Interviewer: This site sets acidic side chains beside a largely helical, hydrophobic surface, so a binder has to cover the greasy parts while giving the charges polar partners. The target is a bacterial addiction module antidote protein of the HigA family, and the binder is an antibody Fv.

Target sequence: MYSLKRKPTHPGEILKKDFLEPLELTQTALAKELNTTFRTINELMNEKRNISPEMAIKLSRYFGTTVELWLNLQNQYDIHKINAKKSKTLERIKPYCKTHGKAA

Starting Fv: VH: QITLKESGPTLVKPTQTLTLTCTFSGFSIATTGVTASWIRQPPGKALEWLALILRSDIEFNNPSLKSRLTVTKDTSKNQVVLTMTNMDPVDTATYYCARVEKKFIMAYWGQGTLVTVSS VL: DIQMTQSPSSLSTSVGDRVTITCRASQGISNMLAWYQQKPGKAPKLLIYEASKLQSGVASRFSGSGSGTDFTFTISSLQPEDVATYFCQQSARFPWTFGQGTKLEIK

Predicted starting complex, target first:
């Protein structure tokens, strides 16, 4: 079971606080460089839009990061949101029993 | 005045783990946050960037060393810590920490600490 | 990885002369290039950032120019205290990379 001790940071917050603000780059300029709309960038910054694989590729090419940086941030955020719902359907899934295996 | 100081062992044996600390003075990393970088320089050779840790604690490592490096923060001691596993004589270098400013500028550097790796 | 290549590797010239060092990036890095001065046994000192901007407290005889892949660092009139090794460094893509250095000496 993946354990989240605290809410993971939304990838839009990382983009805003660790890239745009330090680089003094506007959302409009980023939208132009990524061949996307201001609305797309703004919604990402305001945590109203998830990073798609296409956006992760664009961000990795422009900022020189890995694609995995953005995808992993998005996955961690999404997993946290799902676990916070405490879905009974998910909680009813039982682990495969290891009583027949030799590894712990 | 902002200053940085690297500290840790000056001699390590091959296969050992190196732990270096960068102590910040003149500001609180707990209060203001910090983006910090580690750089090394083998004697008489070029500088090699090792790692960056962002205010958000996201870490970037040089891919040539990725599996060997970990960077963490100890805000209670005003420190950033580099851990480097499986040391080898080729890792003999002066190790620097730097505070990274806006525009990814390494404006503040520590004095450096020489780490020698030998039997 | 972006390779940074400096030229020349070493340079010997006279006090008062104009010094020029070049740095070439293997890929476009826009203006995300810095120049450092390093004296023996000391940490690098940042002189120029964003290719052409002078860091606070750095003498005006130091300058930089260029964009894209080709960059130039200039000392307008060499002073004795400028004897050092000079490095370029790109911050456009991870991993950040440095040039191999240019050792500057006085005849």
């Amino acid at each position: 079971m993946y354990s989240l001790k605290r809410k993971p940071t939304h990838p839009g917050e990382i983009l805003k606080k660790d890239f745009l603000e330090p680089l003094e780059l506007t959302q409009t300029a980023l939208a132009k460089e990524l061949n996307t709309t201001f609305r797309t960038i703004n919604e990402l910054m305001n945590e109203k839009r998830n990073i798609s694989p296409e956006m992760a590729i664009k961000l990795s090419r422009y900022f020189g990061t890995t694609v995995e940086l953005w995808l992993n941030l998005q996955n961690q955020y999404d997993i946290h949101k799902i676990n916070a719902k405490k879905s009974k359907t998910l909680e009813r899934i039982k682990p495969y029993c290891k009583t027949h295996g030799k590894a712990a | 005045q902002i200053t940085l100081k690297e500290s840790g062992p000056t001699l390590v044996k091959p296969t050992q783990t190196l732990t270096l600390t960068c102590t910040f003075s003149g500001f609180s990393i707990a209060t203001t946050g910090v983006t910090a970088s580690w750089i090394r320089q083998p004697p008489g050779k070029a500088l090699e960037w090792l790692a960056l840790i962002l205010r958000s604690d996201i870490e970037f490592n040089n891919p040539s060393l990725k599996s060997r490096l970990t960077v963490t923060k100890d805000t209670s001691k005003n420190q950033v810590v580099l851990t480097m596993t499986n040391m080898d004589p080729v890792d003999t270098a002066t190790y620097y920490c730097a505070r990274v400013e806006k525009k990814f500028i390494m404006a503040y550097w520590g004095q450096g600490t020489l780490v020698t790796v030998s039997s | 990885d972006i390779q940074m290549t400096q030229s020349p590797s070493s340079l010997s010239t006279s006090v008062g002369d104009r010094v020029t060092i070049t740095c070439r990036a293997s890929q476009g890095i826009s203006n995300m290039l810095a120049w450092y001065q390093q004296k023996p046994g000391k940490a690098p000192k940042l002189l120029i950032y964003e290719a052409s901007k002078l860091q606070s407290g750095v003498a005006s005889r130091f300058s930089g120019s260029g964009s894209g892949t080709d960059f130039t660092f200039t000392i307008s009139s060499l002073q004795p205290e400028d004897v050092a090794t000079y490095f370029c460094q790109q911050s456009a893509r991870f991993p950040w990379t440095f040039g191999q250095g240019t050792k500057l000496e006085i005849k």

Designer: Every structure here is computed, and each verdict on binding comes from those models, not from measurement. Numbering is sequential along each chain, and each design is compared with the parent, the best one so far.

Interviewer: Heavy-chain Ser56 hydrogen-bonds to target Asp18. Which is predicted to bind more tightly, the Ser56 to Arg design or the parent?

Designer: The parent. The models give the variant no reliable placement. Arginine could pair with aspartate in principle, but it is probably too long to do so from here.

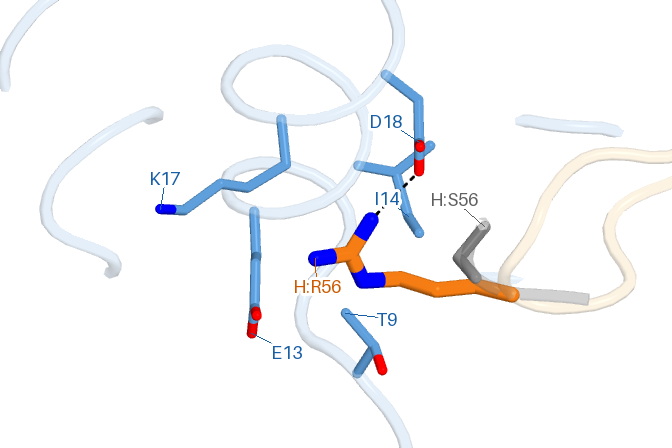
Heavy-chain Ser56 to Arg near target Glu13, Lys17 and Asp18, with the old side chain gray, the new one orange and target residues blue. In every panel, a dashed line is a polar contact in that particular model; the text follows the consensus of the predictions, so the two can differ.

Interviewer: Heavy-chain Lys103 lies against target Leu23 and Glu24, forms a salt bridge with Glu24, and hydrogen-bonds to the backbones of Pro22 and Leu23. What is the net effect of Lys103 to Trp?

Designer: A net loss in predicted binding. The new contacts are uncertain, but tryptophan has no charge to offer Glu24, which may explain it.

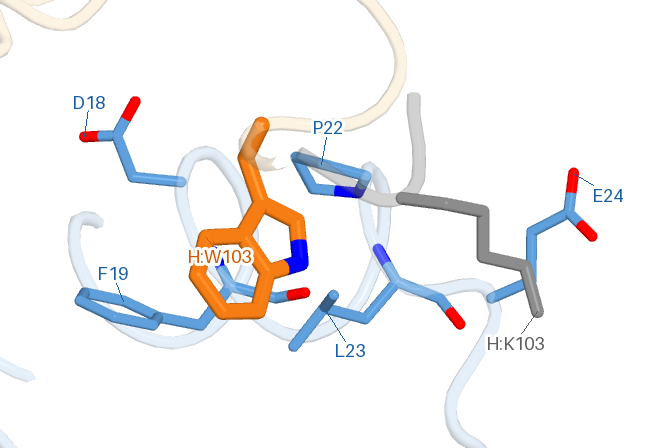
Heavy-chain Lys103 to Trp, overlaid on the parent's pose, near target Pro22, Leu23 and Glu24.

Interviewer: Is the interaction likely to be reinforced by changing that same heavy-chain Lys103 to Tyr?

Designer: No, it is predicted to be undermined, and no clear binding mode emerges. Even with a hydroxyl, an aromatic ring seems a poor substitute for a flexible, positive side chain.

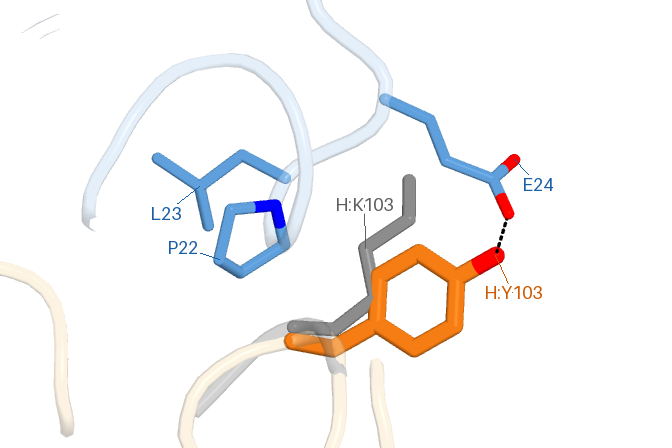
Heavy-chain Lys103 to Tyr beside target Pro22, Leu23 and Glu24.

Interviewer: Take heavy-chain Arg55 to Leu, Ser56 to Asn and Phe104 to Ile together. Arg55 grazes target Asp18, Ser56 bonds to it, and Phe104 rests on target Phe19. Is binding preserved?

Designer: No, predicted binding is greatly reduced. With three simultaneous changes and no trustworthy structure, this design alone cannot apportion the blame.

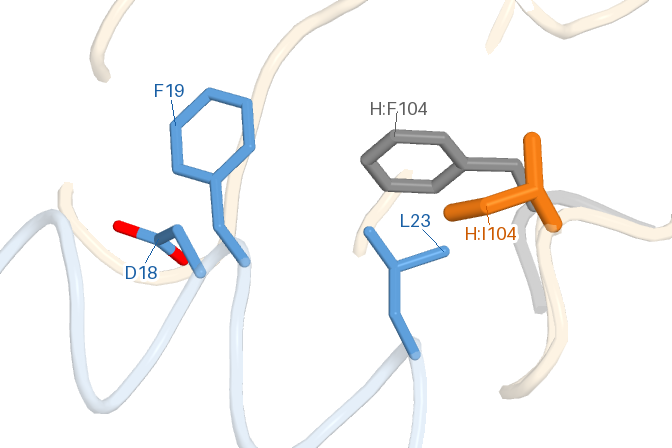
Heavy-chain Phe104 to Ile, overlaid on the parent's pose, near target Phe19 and Leu23.

Interviewer: True or false: with heavy-chain Arg55 to Gly, which removes the side chain brushing target Asp18, the Fv no longer binds as well as the parent.

Designer: True, it is expected to bind less well, and its position is unresolved. So faint a contact hardly explains that. Perhaps glycine loosens the loop, or the positive charge helps near Asp18.

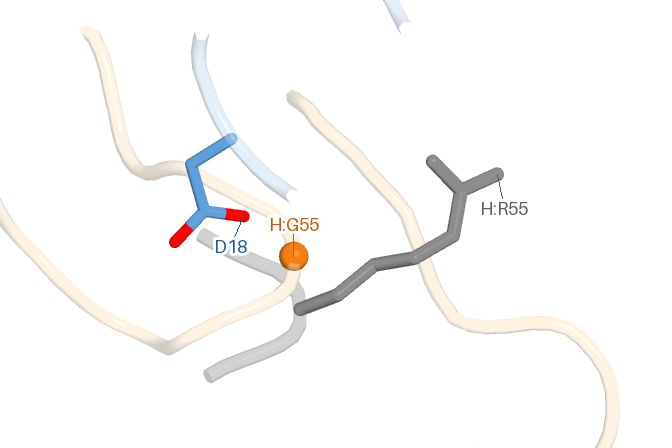
Heavy-chain Arg55 to Gly beside target Asp18.

Interviewer: How does heavy-chain Ser56 to Gly, removing the hydroxyl that bonds to target Asp18, alter the interaction?

Designer: The modelled interaction is sharply diminished, with no dependable docking. Being small is apparently not enough here: the hydrogen bond probably matters, and added flexibility may hurt too.

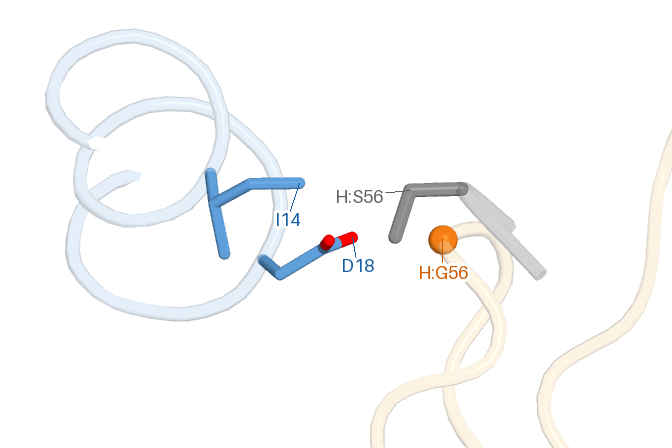
Heavy-chain Ser56 to Gly near target Ile14 and Asp18.

Interviewer: Heavy-chain Ile58 touches target Ile14, Leu69 and Leu73. Which binds more tightly, the Ile58 to Val design or the parent?

Designer: The valine design, by prediction, so it becomes the parent. Val58 keeps only the Ile14 contact, and heavy-chain Lys103 loses its bond to the target's Leu23 backbone. Those losses don't explain a gain, though a shorter side chain may seat more comfortably.

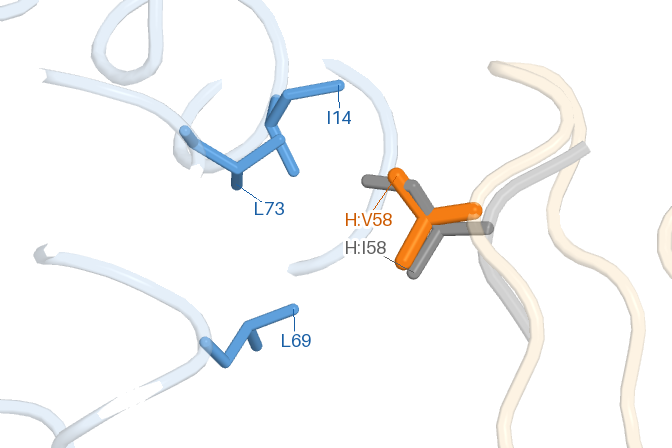
Heavy-chain Ile58 to Val among target Ile14, Leu69 and Leu73.

Interviewer: In this parent, heavy-chain Leu54 meets target Asp18 and Phe19, Arg55 skims Asp18, and Lys102 forms a salt bridge with target Glu24. What is the net effect of Leu54 to Ile, Arg55 to Tyr and Lys102 to Ile?

Designer: A large net loss in computed binding, leaving no contacts to trust. Removing two positive charges near acidic target residues is a plausible cause, but no change is isolated.

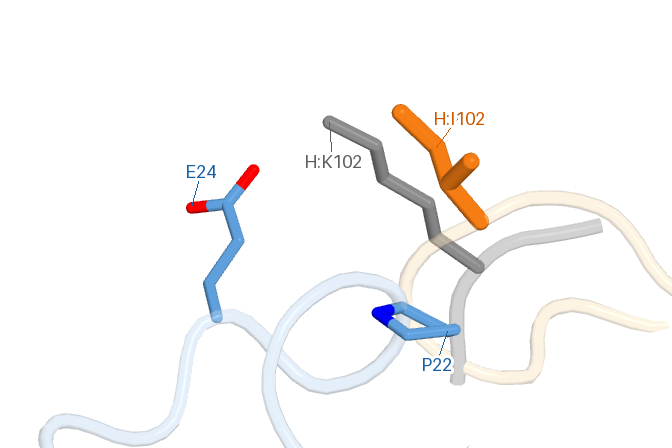
Heavy-chain Lys102 to Ile near target Pro22 and Glu24.

Interviewer: Heavy-chain Phe60 sits against target Thr65 and Leu69. Is Phe60 to Met likely to reinforce the interaction?

Designer: Yes, the predictions say so, and Met60 is carried forward. It touches the same residues, so a flexible hydrophobic chain may simply fit that surface better than a rigid ring.

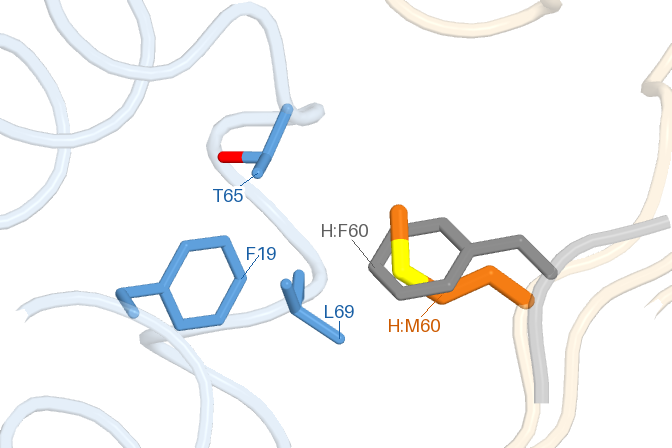
Heavy-chain Phe60 to Met near target Phe19, Thr65 and Leu69.

Interviewer: Heavy-chain Leu54 now contacts just target Asp18. Is binding preserved with Leu54 to Phe?

Designer: Yes, essentially preserved in the models, and the parent stays. The ring reaches target Phe19 as well as Asp18, but the extra contact seems to add little.

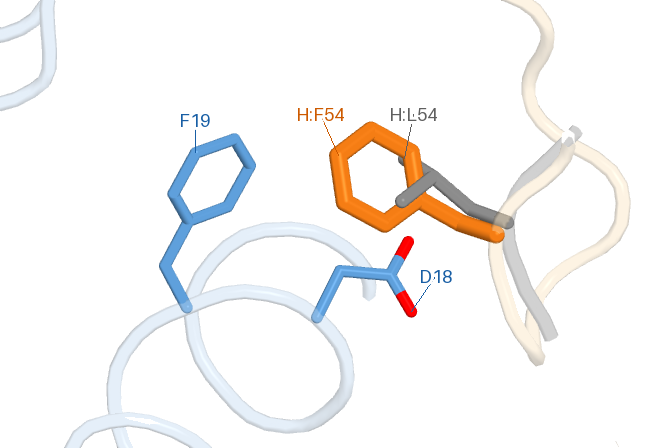
Heavy-chain Leu54 to Phe beside target Asp18 and Phe19.

Interviewer: Heavy-chain Phe104 nestles against target Phe19 and Leu23. True or false: with Phe104 to Ile alone, the Fv no longer binds as well as the parent.

Designer: True, it is predicted to bind far less well, with no settled arrangement on the target. Isoleucine is hydrophobic too, so the ring's reach or flat shape is probably what counts.

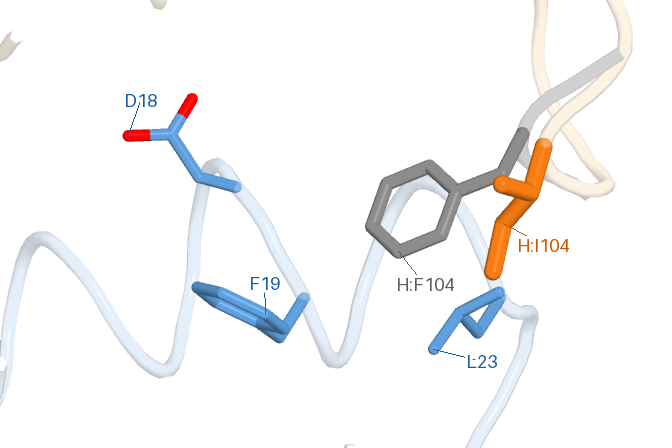
Heavy-chain Phe104 to Ile, overlaid on the parent's pose, with target Asp18, Phe19 and Leu23.

Interviewer: Now combine heavy-chain Leu54 to Phe and Met60 to Ile with light-chain Ser91 to Gln. Leu54 touches target Asp18, Met60 touches target Thr65 and Leu69, and Ser91 has no consistent partner on the target. How is the interaction altered?

Designer: The predicted interaction is enhanced, and all three changes enter the parent. Phe54 covers target Asp18 and Phe19, Ile60 only brushes Phe19, Thr65 and Leu69, and light-chain Gln91 makes no lasting contact. Phe54 alone looks neutral, which points to the other changes or the combination, but the contacts don't say which.

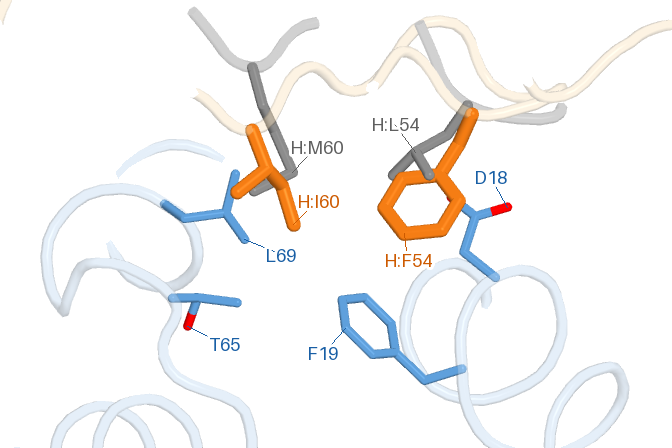
Heavy-chain Leu54 to Phe and Met60 to Ile with target Asp18, Phe19, Thr65 and Leu69.

Interviewer: Heavy-chain Ser56 still hydrogen-bonds to target Asp18. Compare Ser56 to Asn, by itself, with the parent: which binds more tightly?

Designer: The parent, by a wide predicted margin. The variant cannot be placed with confidence. Asparagine can donate hydrogen bonds, so the position seems to need serine's particular length and geometry.

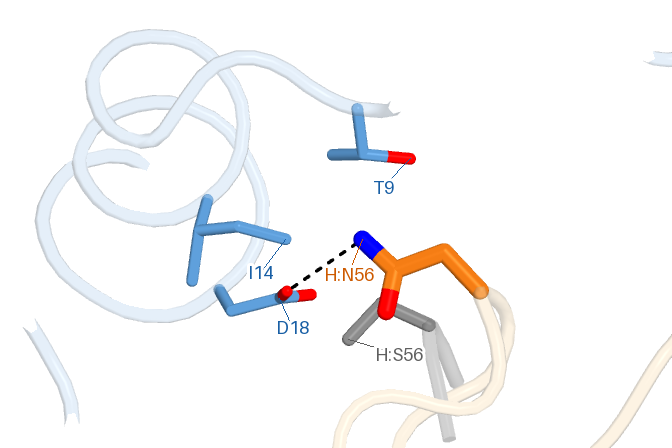
Heavy-chain Ser56 to Asn near target Thr9, Ile14 and Asp18.

Interviewer: Heavy-chain Phe54 lies over target Asp18 and Phe19. What is the net effect of Phe54 to Ser?

Designer: About none on predicted binding, so Phe54 stays. Ser54 gives up Phe19 but touches and hydrogen-bonds to Asp18, and the backbone of heavy-chain Ser56 gains a bond to Asp18 too. Polar contacts may be making up for the lost packing.

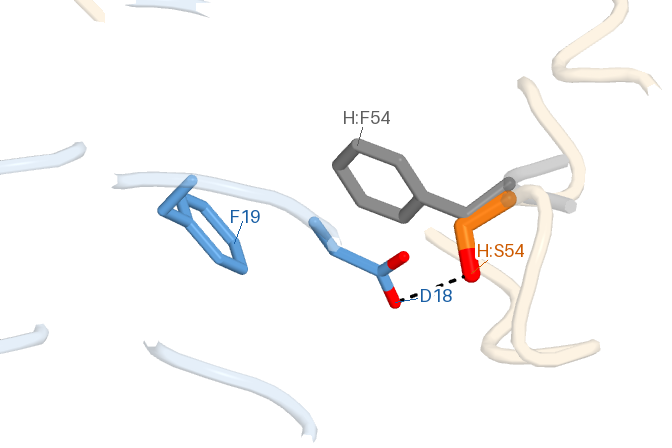
Heavy-chain Phe54 to Ser beside target Asp18 and Phe19.

Interviewer: Consider heavy-chain Ser56 to Arg with light-chain Arg93 to Gln and Phe94 to Ser. Ser56 bonds to target Asp18, Arg93 leans on target Phe63, and Phe94 touches target Gly64 while bonding backbone to backbone with Phe63. Is the interaction likely to be reinforced?

Designer: No, it is predicted to be badly undermined, and the geometry is unclear. Arg56 is unfavorable by itself in an earlier parent and probably contributes. The effects of the light-chain changes can't be separated from it.

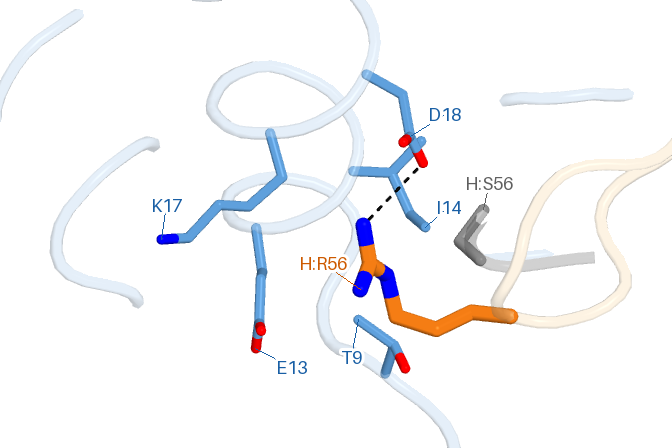
Heavy-chain Ser56 to Arg near target Glu13, Ile14, Lys17 and Asp18.

Interviewer: Which design ranks best overall?

Designer: The one with heavy-chain Leu54 to Phe, Ile58 to Val and Phe60 to Ile, plus light-chain Ser91 to Gln. Its predicted binding is far better than the starting Fv's, with moderate confidence in the modelled interface.

Its sequence is: VH: QITLKESGPTLVKPTQTLTLTCTFSGFSIATTGVTASWIRQPPGKALEWLALIFRSDVEINNPSLKSRLTVTKDTSKNQVVLTMTNMDPVDTATYYCARVEKKFIMAYWGQGTLVTVSS VL: DIQMTQSPSSLSTSVGDRVTITCRASQGISNMLAWYQQKPGKAPKLLIYEASKLQSGVASRFSGSGSGTDFTFTISSLQPEDVATYFCQQQARFPWTFGQGTKLEIK

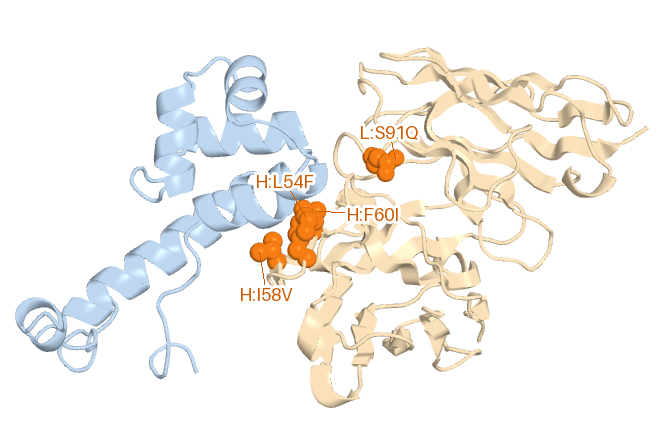
The whole final complex, with the target pale blue, the binder pale orange and side chains that differ from the start as orange spheres.

Interviewer: What does this target want from a binder?

Designer: The predictions favor three heavy-chain anchors: serine at 56 to hydrogen-bond with target Asp18, lysine at 103 to pair with target Glu24 and hold the neighboring backbone, and phenylalanine at 104 against target Leu23. Light-chain Arg93 and Phe94 meet the target around Phe63 and Gly64, though neither is examined alone.

Toward target Ile14 and Leu69, the models prefer modest hydrophobic side chains on the heavy chain: valine at 58, and methionine or, alongside other changes, isoleucine at 60. Heavy-chain position 54 is tolerant, accepting leucine, phenylalanine or serine.

The heavy-chain choices they disfavor are arginine, asparagine or glycine at 56, glycine at 55, tryptophan or tyrosine at 103, and isoleucine at 104. They favor keeping the anchors and adjusting the fit around them, since touching more of the target does not by itself improve predicted binding.